Side-chain changes in a minibinder against CutA

The target, divalent-cation tolerance protein CutA from Aphanocapsa feldmannii: MVPLKLVLTTEGSAEAADTLARHLLRRRLVACASLVPCVSLYHWKGELRRDQEVQLQLKTTAEGLAALLAAITELHGYDLPALEVLDVDAAAAFGAWVVAESQPASS

The starting binder, 74 residues long: MLAEILAEMERLVAEAGASDVKPKAYYEGDNLAVNFKSGPHSGLFVKIEDAEQLSNEEIFAMIDARFKEWIASR

Co-folded model of the target and the binder:
Amino acid sequence: MVPLKLVLTTEGSAEAADTLARHLLRRRLVACASLVPCVSLYHWKGELRRDQEVQLQLKTTAEGLAALLAAITELHGYDLPALEVLDVDAAAAFGAWVVAESQPASS
Amino acid sequence: MLAEILAEMERLVAEAGASDVKPKAYYEGDNLAVNFKSGPHSGLFVKIEDAEQLSNEEIFAMIDARFKEWIASR
Repeated sequence: MVPLKLVLTTEGSAEAADTLARHLLRRRLVACASLVPCVSLYHWKGELRRDQEVQLQLKTTAEGLAALLAAITELHGYDLPALEVLDVDAAAAFGAWVVAESQPASS
Repeated sequence: MLAEILAEMERLVAEAGASDVKPKAYYEGDNLAVNFKSGPHSGLFVKIEDAEQLSNEEIFAMIDARFKEWIASR
């Protein structure tokens, strides 16, 4: 098993999520991004809100995590985005692929 | 480039008196991504396709129109 980081964040639309995901992949901050449509329910200022959103499920390494979180915070469509990090173990071949694809190009 | 776009976005925010809104923009490929961020679950996202083929005036007009509609209705 290979240890990885699974990062979850949620954008307000499919277009916003797709744009952010493509940017993170181009910078090699993540090996892959899964975009999952969802409905979010939450209380805000005393009201129950119901929004259609898209969750990004992002796979990277411990080494790449800080740069990924900084990029999401800067580029995300919300000022206070959901941003959760899970420690996961991946099967060896998949984990090796994630490690290889989550390394920004060197000069 | 982005500096001029961000300056126009900051002008719109100031004109609206919307101090809770933070403008950000970046390019993804040839497309411009524009965010007016204001809170958890709140913001305006605008994608301007092939923005490198547009003048600043054309880009500003698109941003201004979407921002004014959003700020009036939020």

The site on the target took in a helix running through Glu15, Thr19, His23 and Arg26, a helix end and loop from Thr73 to Leu80, and strand residues including Tyr42, Trp44 and Glu53. The binder faced it with three strands and a loop. All structures and binding outcomes here were computed, and none were measured. Each variant was built on the best design so far and compared with it.

The first variant combined Phe36Ala, Gly39Tyr, Pro40Leu and Ser42Glu. The binder's Gly39 had a backbone hydrogen bond with target Asp79, Pro40 rested on Trp44 and Leu80, and Phe36 and Ser42 grazed Gly77. Honestly, this mutant looked like a big step backward in the prediction. It had no reliable pose. A bulky tyrosine may have crowded the backbone pairing, but any of the four could have contributed.

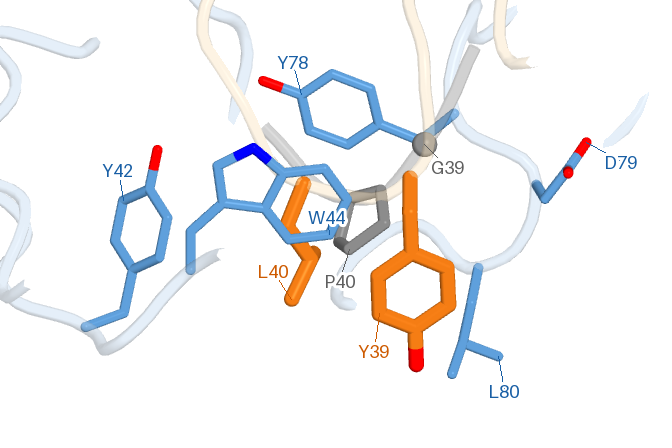
Gly39Tyr and Pro40Leu near target Trp44, Asp79 and Leu80, with old side chains gray, new ones orange and target residues blue. The close-ups each come from a single predicted structure, whose polar contacts are dashed; the text follows the consensus of the predictions, so the two can differ.

Next came Glu28Asp with His41Gly. Binder Glu28 lay along target Thr19, Arg22 and His23, hydrogen bonding to His23 and forming a salt bridge with Arg26. His41 sat against target Tyr42 and Tyr78 and hydrogen bonded to Glu53. The computed verdict: a heavy loss. No dependable complex emerged. Aspartate keeps the charge with less reach, and glycine has no side chain, so both patches plausibly suffered.

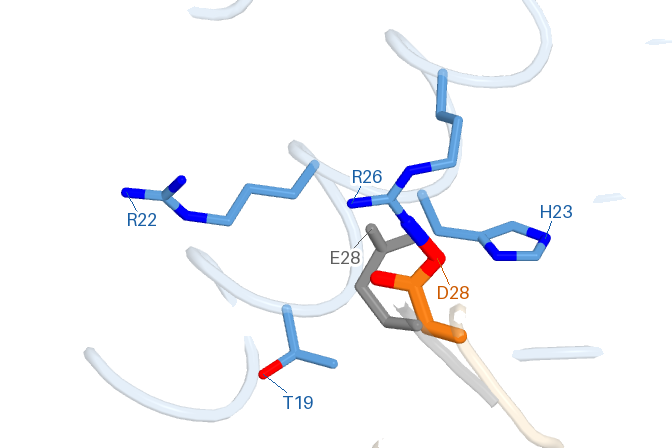
Glu28Asp beside target Thr19, Arg22, His23 and Arg26.

Lys22Ser and Phe45Arg replaced the binder's salt bridge partner for target Asp79 and a ring lying over Glu15, Ala16 and Thr19. After these changes, predicted affinity was far lower. The binder's placement was uncertain. Serine cannot supply the charge, and arginine is probably a poor cover for the small alanine and threonine side chains.

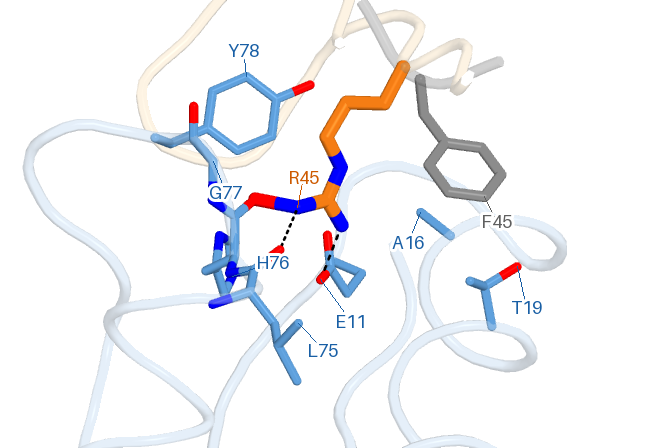
Phe45Arg near target Ala16, Thr19 and Leu75.

Another variant carried Tyr26Phe, Glu28Asp, Phe36Asn and Ser42Glu. Binder Tyr26 nestled against target Thr19, His23 and Leu75, Glu28 held His23 and Arg26, and the other two were marginal. In the model, this mutant looked like a major setback. With no trustworthy pose, the cost of losing the tyrosine hydroxyl could not be separated from the rest.

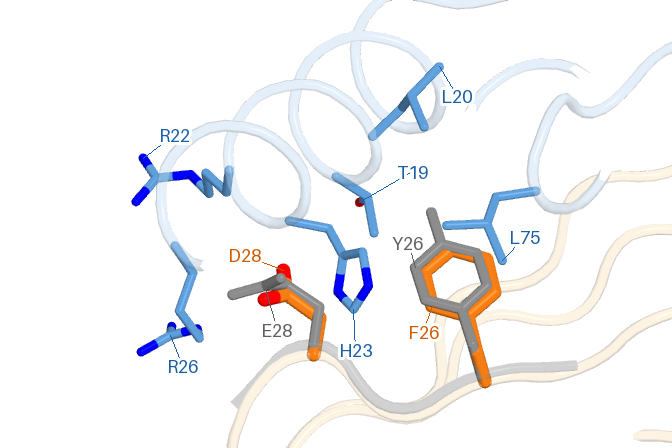
Glu28Asp and Tyr26Phe laid onto the earlier design's pose, by target Thr19, His23, Arg26 and Leu75.

Ser42Asp was paired with Leu54Lys. Binder Ser42 only brushed target Gly77 and Tyr78, and Leu54 sat in a loop with no lasting target contact. The predicted verdict: a gain, and both changes were carried forward. Asp42 added a light touch on target Trp44, while Lys54 stayed off the interface. Those contacts explained little. Trading a greasy loop residue for a charged one may have suited the binder itself.

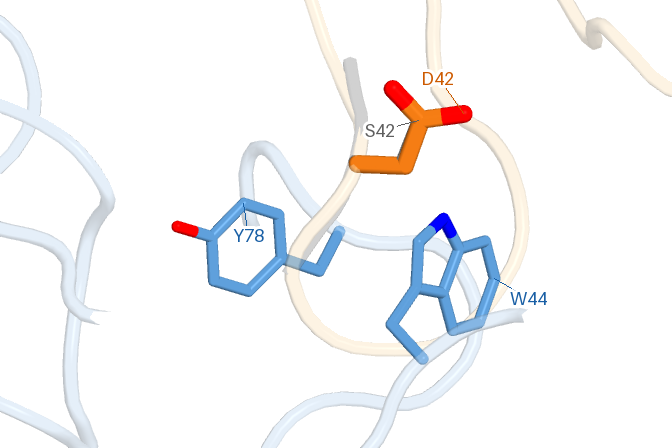
Ser42Asp near target Trp44 and Tyr78.

Then came Tyr27Leu and Gly39Ser. Binder Tyr27 skimmed target His23, and Gly39 now paired its backbone with both Asp79 and Leu80. With these changes, expected affinity was lower, so they were not kept. Leu27 still skimmed His23. Ser39 leaned on Trp44 but lost the backbone bonds, while binder Ser38 picked one up with Asp79 and Tyr26 settled against Thr19. The shifted pairing may have cost more than the new contacts returned.

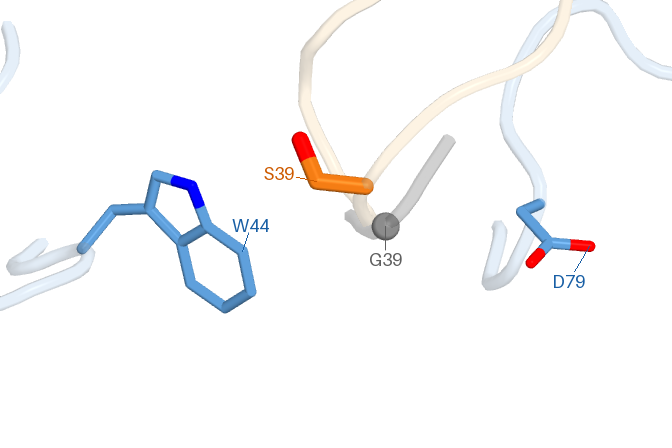
Gly39Ser near target Trp44 and Asp79.

The next variant combined Tyr27Leu, Gly29Glu, Gly39Ser and Pro40Val. Besides the contacts just described for binder Tyr27 and Gly39, Gly29 grazed target Arg26 and Pro40 lay on Trp44 and Leu80. Honestly, the prediction made this one look like an improvement, and all four changes stayed. Ser39 now reached Trp44 while retaining the backbone bonds to Asp79 and Leu80. Val40 kept proline's partners, Glu29 had no persistent contact, and Tyr26 again met Thr19.

The difference from the previous variant was Gly29Glu plus Pro40Val, so one or both turned the result around. Valine may have freed the backbone from proline's constraint while still covering the hydrophobic patch.

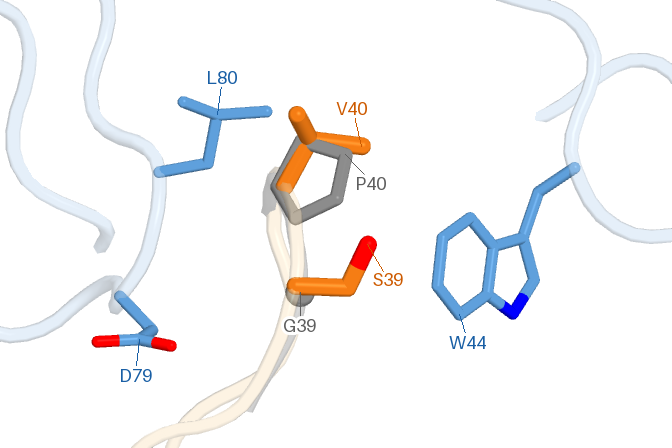
Gly39Ser and Pro40Val against target Trp44, Asp79 and Leu80.

Leu27Tyr went in with Asn35Met. Binder Leu27 hardly met target His23, whereas Asn35 hydrogen bonded to the backbone of Leu75 and sat against Gly77. The modelled verdict: a loss. Tyr27 remained peripheral, and Met35 contacted Leu75 and Gly77 without the hydrogen bond. A new salt bridge from binder Lys24 to target Glu74 did not make up the difference. That exposed backbone probably preferred a polar partner.

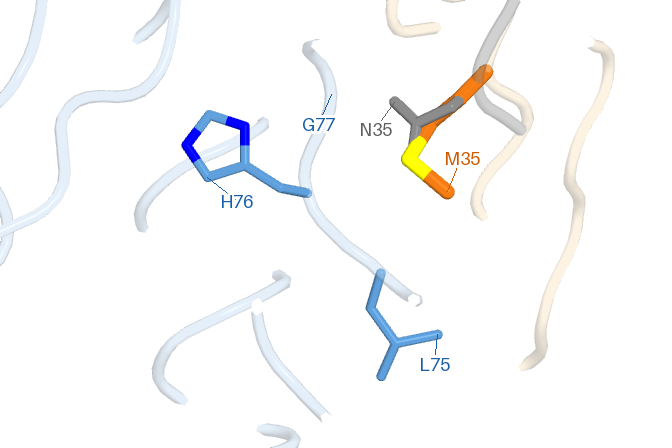
Asn35Met beside target Leu75, His76 and Gly77.

Leu27Phe, Glu28Asp, Phe36Leu and Lys37Arg followed. Binder Leu27 and Phe36 were fringe contacts, and Glu28 spanned target Thr19 to Arg26. Lys37 hydrogen bonded to the backbone of target Thr73, Glu74 and His76 and lay along Gly77, Tyr78 and Asp79. Predicted affinity for this variant was much lower.

Arg37 preserved lysine's contacts and added a salt bridge with Asp79. Asp28, however, kept only Arg26, giving up Thr19, Arg22 and His23. Binder Tyr26 also lost Thr19, and Ser39 lost its bond to Leu80. The shorter acid was a reasonable suspect, since keeping the charge had not kept its other contacts.

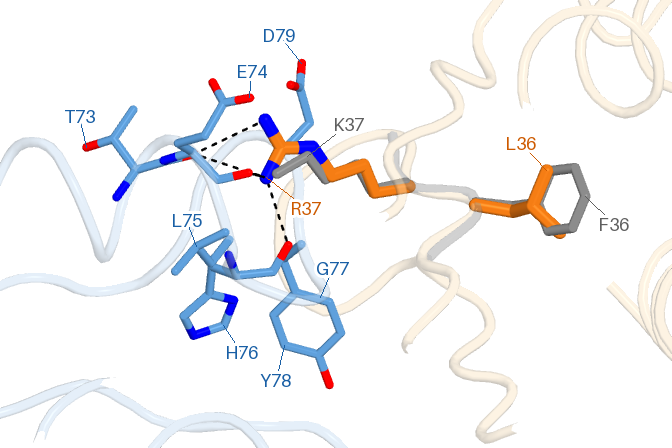
Lys37Arg and Phe36Leu by the target stretch from Thr73 to Asp79.

Lys22Arg, Glu28Asp, Asp42Ser and Phe45Trp came together. In that order, the original binder residues engaged target Asp79, the patch around His23 and Arg26, Trp44, and the surface around Ala16. This mutant looked like a long step backward computationally. It could not be placed with confidence. Tryptophan may have been too large, though the shortened acid was present too.

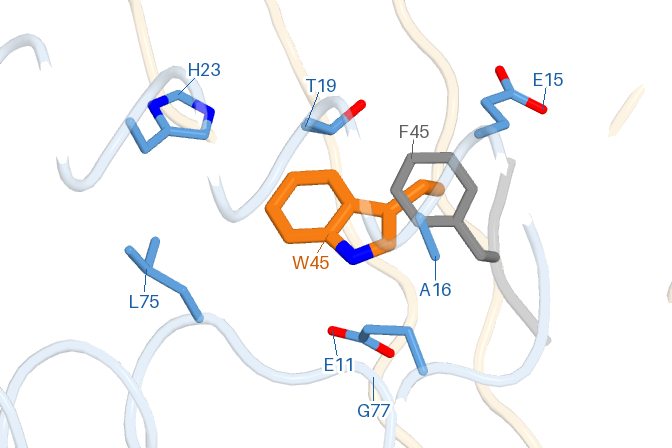
Phe45Trp near target Glu15, Ala16 and Thr19.

Glu28Asp was also tried with Lys47Leu, changing the binder's link to target His23 and Arg26 along with a lysine resting on Glu15. The predicted verdict: a large loss. No convincing pose resulted. Leucine removed a positive charge beside an acidic residue, which may have compounded the shorter reach at 28.

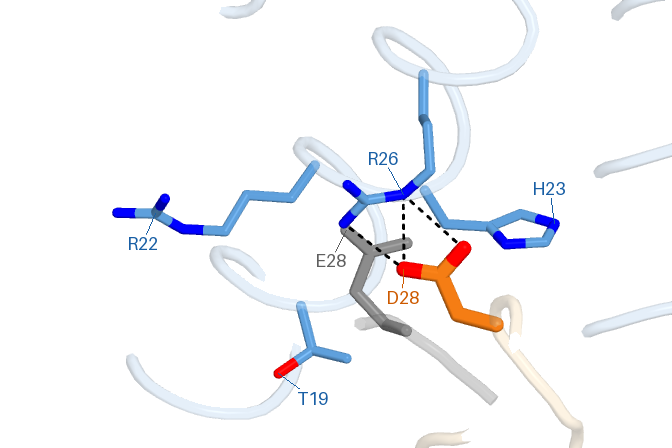
Glu28Asp facing target Thr19, Arg22, His23 and Arg26.

Lys22Arg and Phe36His changed the binder's salt bridge to target Asp79 and a ring that just reached Gly77. Afterward, computed affinity was far lower. Yet Arg22 kept the bridge and His36 kept the faint contact. Binder Lys24 even gained a salt bridge with Glu74, and Tyr26 a hydrogen bond to the Leu20 backbone. The contacts did not explain the drop. Phe36 may have been supporting the binder's own fold.

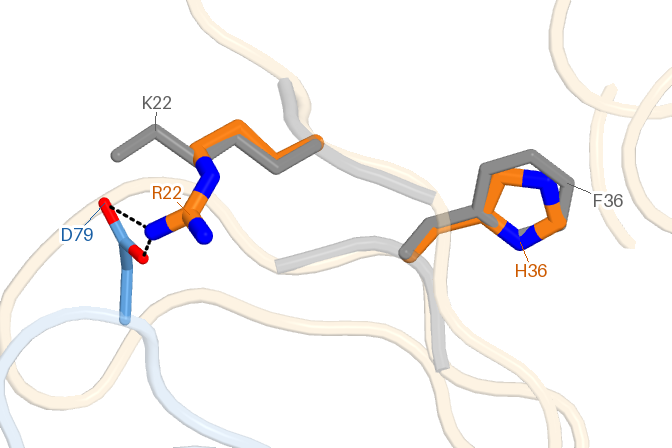
Lys22Arg and Phe36His, with target Asp79.

Lys37Leu and Lys47His replaced the binder lysine bonded to the backbone of target Thr73, Glu74 and His76, and the one beside Glu15. Honestly, the modelled mutant looked far worse. Its pose was unresolved. Backbone carbonyls at the end of a helix favor a positively charged hydrogen bond donor, so leucine likely left them unsatisfied, although the histidine could also have mattered.

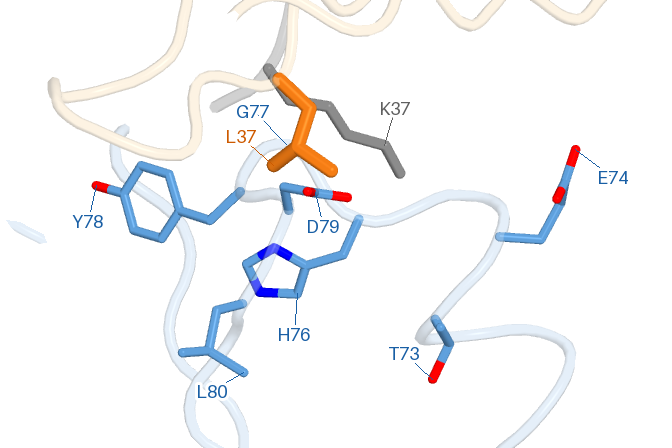
Lys37Leu laid onto the earlier design's pose, near target Thr73, Glu74, His76 and Asp79.

The following variant had Glu28Ile, Phe36Leu, Asp42Asn and Gly43Ser. Binder Glu28 held target His23 and Arg26, Asp42 rested against Trp44, and Phe36 and Gly43 lightly met Gly77. The computed verdict: a steep loss. There was no credible pose to inspect. Isoleucine can form neither glutamate's hydrogen bond nor its salt bridge, which offered one likely cause.

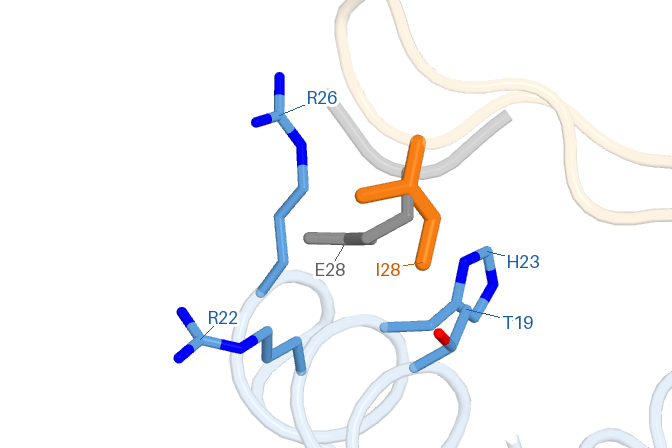
Glu28Ile near target Thr19, Arg22, His23 and Arg26.

Lys24Glu, Lys37Ala, Ser39Arg and His41Phe were then combined. Binder Lys24 grazed target Glu74, Lys37 capped the helix end, Ser39 paired with Asp79 and Leu80, and His41 bonded to Glu53. With all four in place, expected affinity fell sharply. The model found no settled arrangement. Alanine and phenylalanine both removed side-chain hydrogen bonding, so several contacts probably went at once.

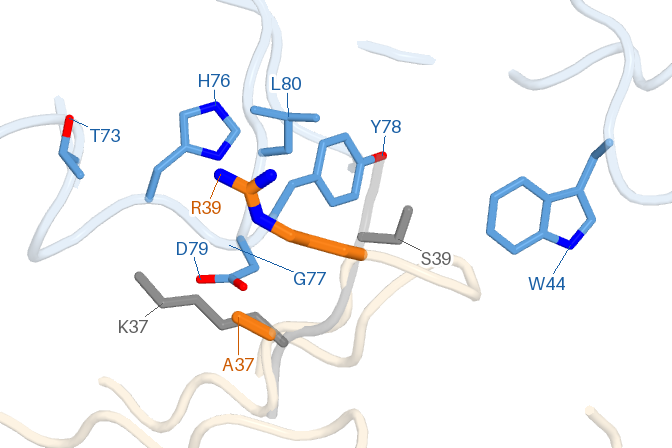
Lys37Ala and Ser39Arg laid onto the earlier design's pose, near target Trp44, His76 and Asp79.

Met9Gln came with Ser38Gly. Binder Met9 was in the first helix, with no regular target contact, and Ser38 had a backbone hydrogen bond with target Asp79. This mutant looked like a step forward in the prediction, and both changes were retained. Gln9 stayed off the target and Gly38 kept the bond. Ser39 lost its backbone bonds to Asp79 and Leu80, while Tyr26 gained one from its side chain to the Leu20 backbone. Glycine may have let the strand settle differently, but the contacts gave no clear explanation.

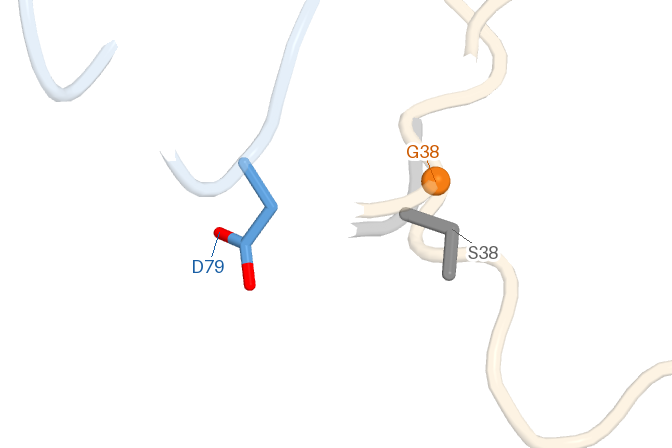
Ser38Gly next to target Asp79.

Lys24Glu and Phe45Leu altered a binder lysine at the edge of target Glu74 and the ring covering Glu15, Ala16 and Thr19. The predicted verdict: a severe loss. No pose was reliable. Leucine is hydrophobic but lacks the broad, flat face, and Glu24 may have repelled Glu74. Either could account for it.

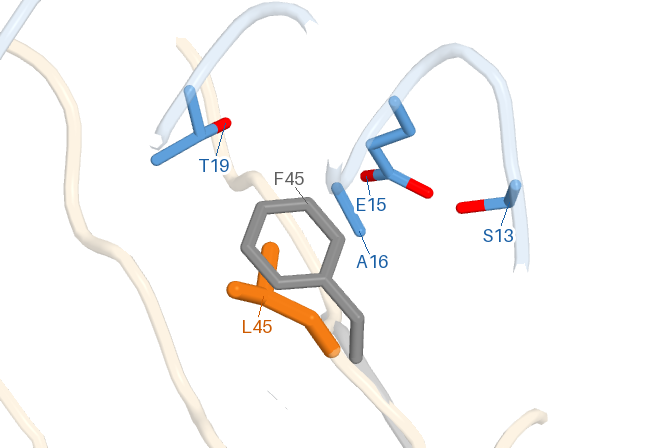
Phe45Leu near target Glu15, Ala16 and Thr19.

Lys22Ala, Lys37Asn, Ser39Trp and Phe45Val were made together. Binder Lys22 bridged to target Asp79, Lys37 capped the helix, Ser39 now only skirted Tyr78 through Leu80, and Phe45 covered Glu15, Ala16 and Thr19. After these changes, modelled affinity was much lower.

Ala22 lost the salt bridge, Val45 reached only Ala16, and Asn37 bonded to His76 and Asp79 but let go of Thr73 and Glu74. Binder Tyr26 and Glu28 also lost some of their hold on the helix. Trp39 restored backbone pairing with Asp79 and Leu80, and Lys24 and Lys47 found salt bridges with target Asp79 and Asp18. These additions apparently could not offset the shortening of several central side chains.

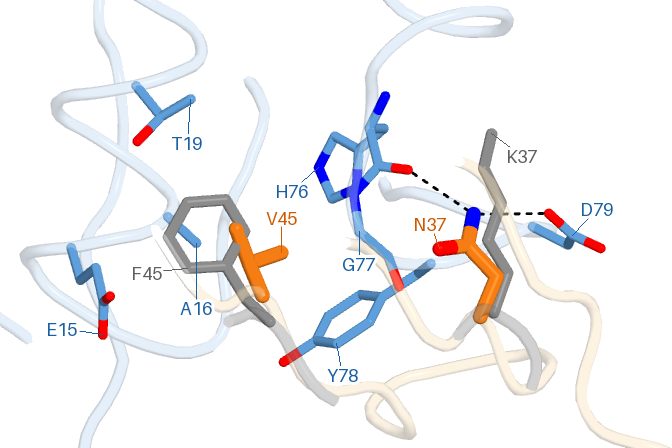
Lys37Asn and Phe45Val near target Ala16, Thr19, His76 and Asp79.

The best design overall was the one reached with Met9Gln and Ser38Gly, which also carried Tyr27Leu, Gly29Glu, Gly39Ser, Pro40Val, Ser42Asp and Leu54Lys. It was predicted to bind far better than the start, with a confidently modelled interface in which binder Glu29 had joined Glu28 in forming a salt bridge with target Arg26.

Its sequence: MLAEILAEQERLVAEAGASDVKPKAYLEEDNLAVNFKGSVHDGLFVKIEDAEQKSNEEIFAMIDARFKEWIASR

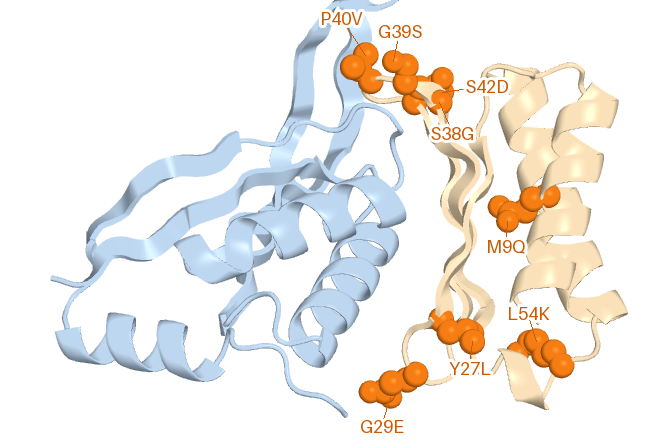
The whole final complex, with the target pale blue, the binder pale orange and side chains that differ from the start as orange spheres.

The predictions favored keeping the central side chains and adjusting their surroundings, though changes always came in groups, so individual roles remained inferences. Against the target's Glu15 to Arg26 helix, they favored a full-length glutamate at binder position 28, tyrosine at 26, phenylalanine at 45 and lysine at 47. Against Thr73 to Leu80, they favored Lys37 and Asn35 as donors to the target backbone, Lys22 opposite Asp79, and small residues at 38 and 39 with backbone pairing to Asp79. Binder Val40 supplied hydrophobic cover for target Trp44 and Leu80, Asp42 sat beside Trp44, and His41 supplied a ring for Tyr42 and a hydrogen bond for Glu53.

The things to avoid were shortening Glu28, replacing hydrogen bond donors with nonpolar groups, and swapping out Phe45 or even Phe36, which hardly met the target. Every variant that changed binder position 22, 28, 36, 37, 41, 45 or 47 was predicted to be far worse, including those with substitutions that looked conservative.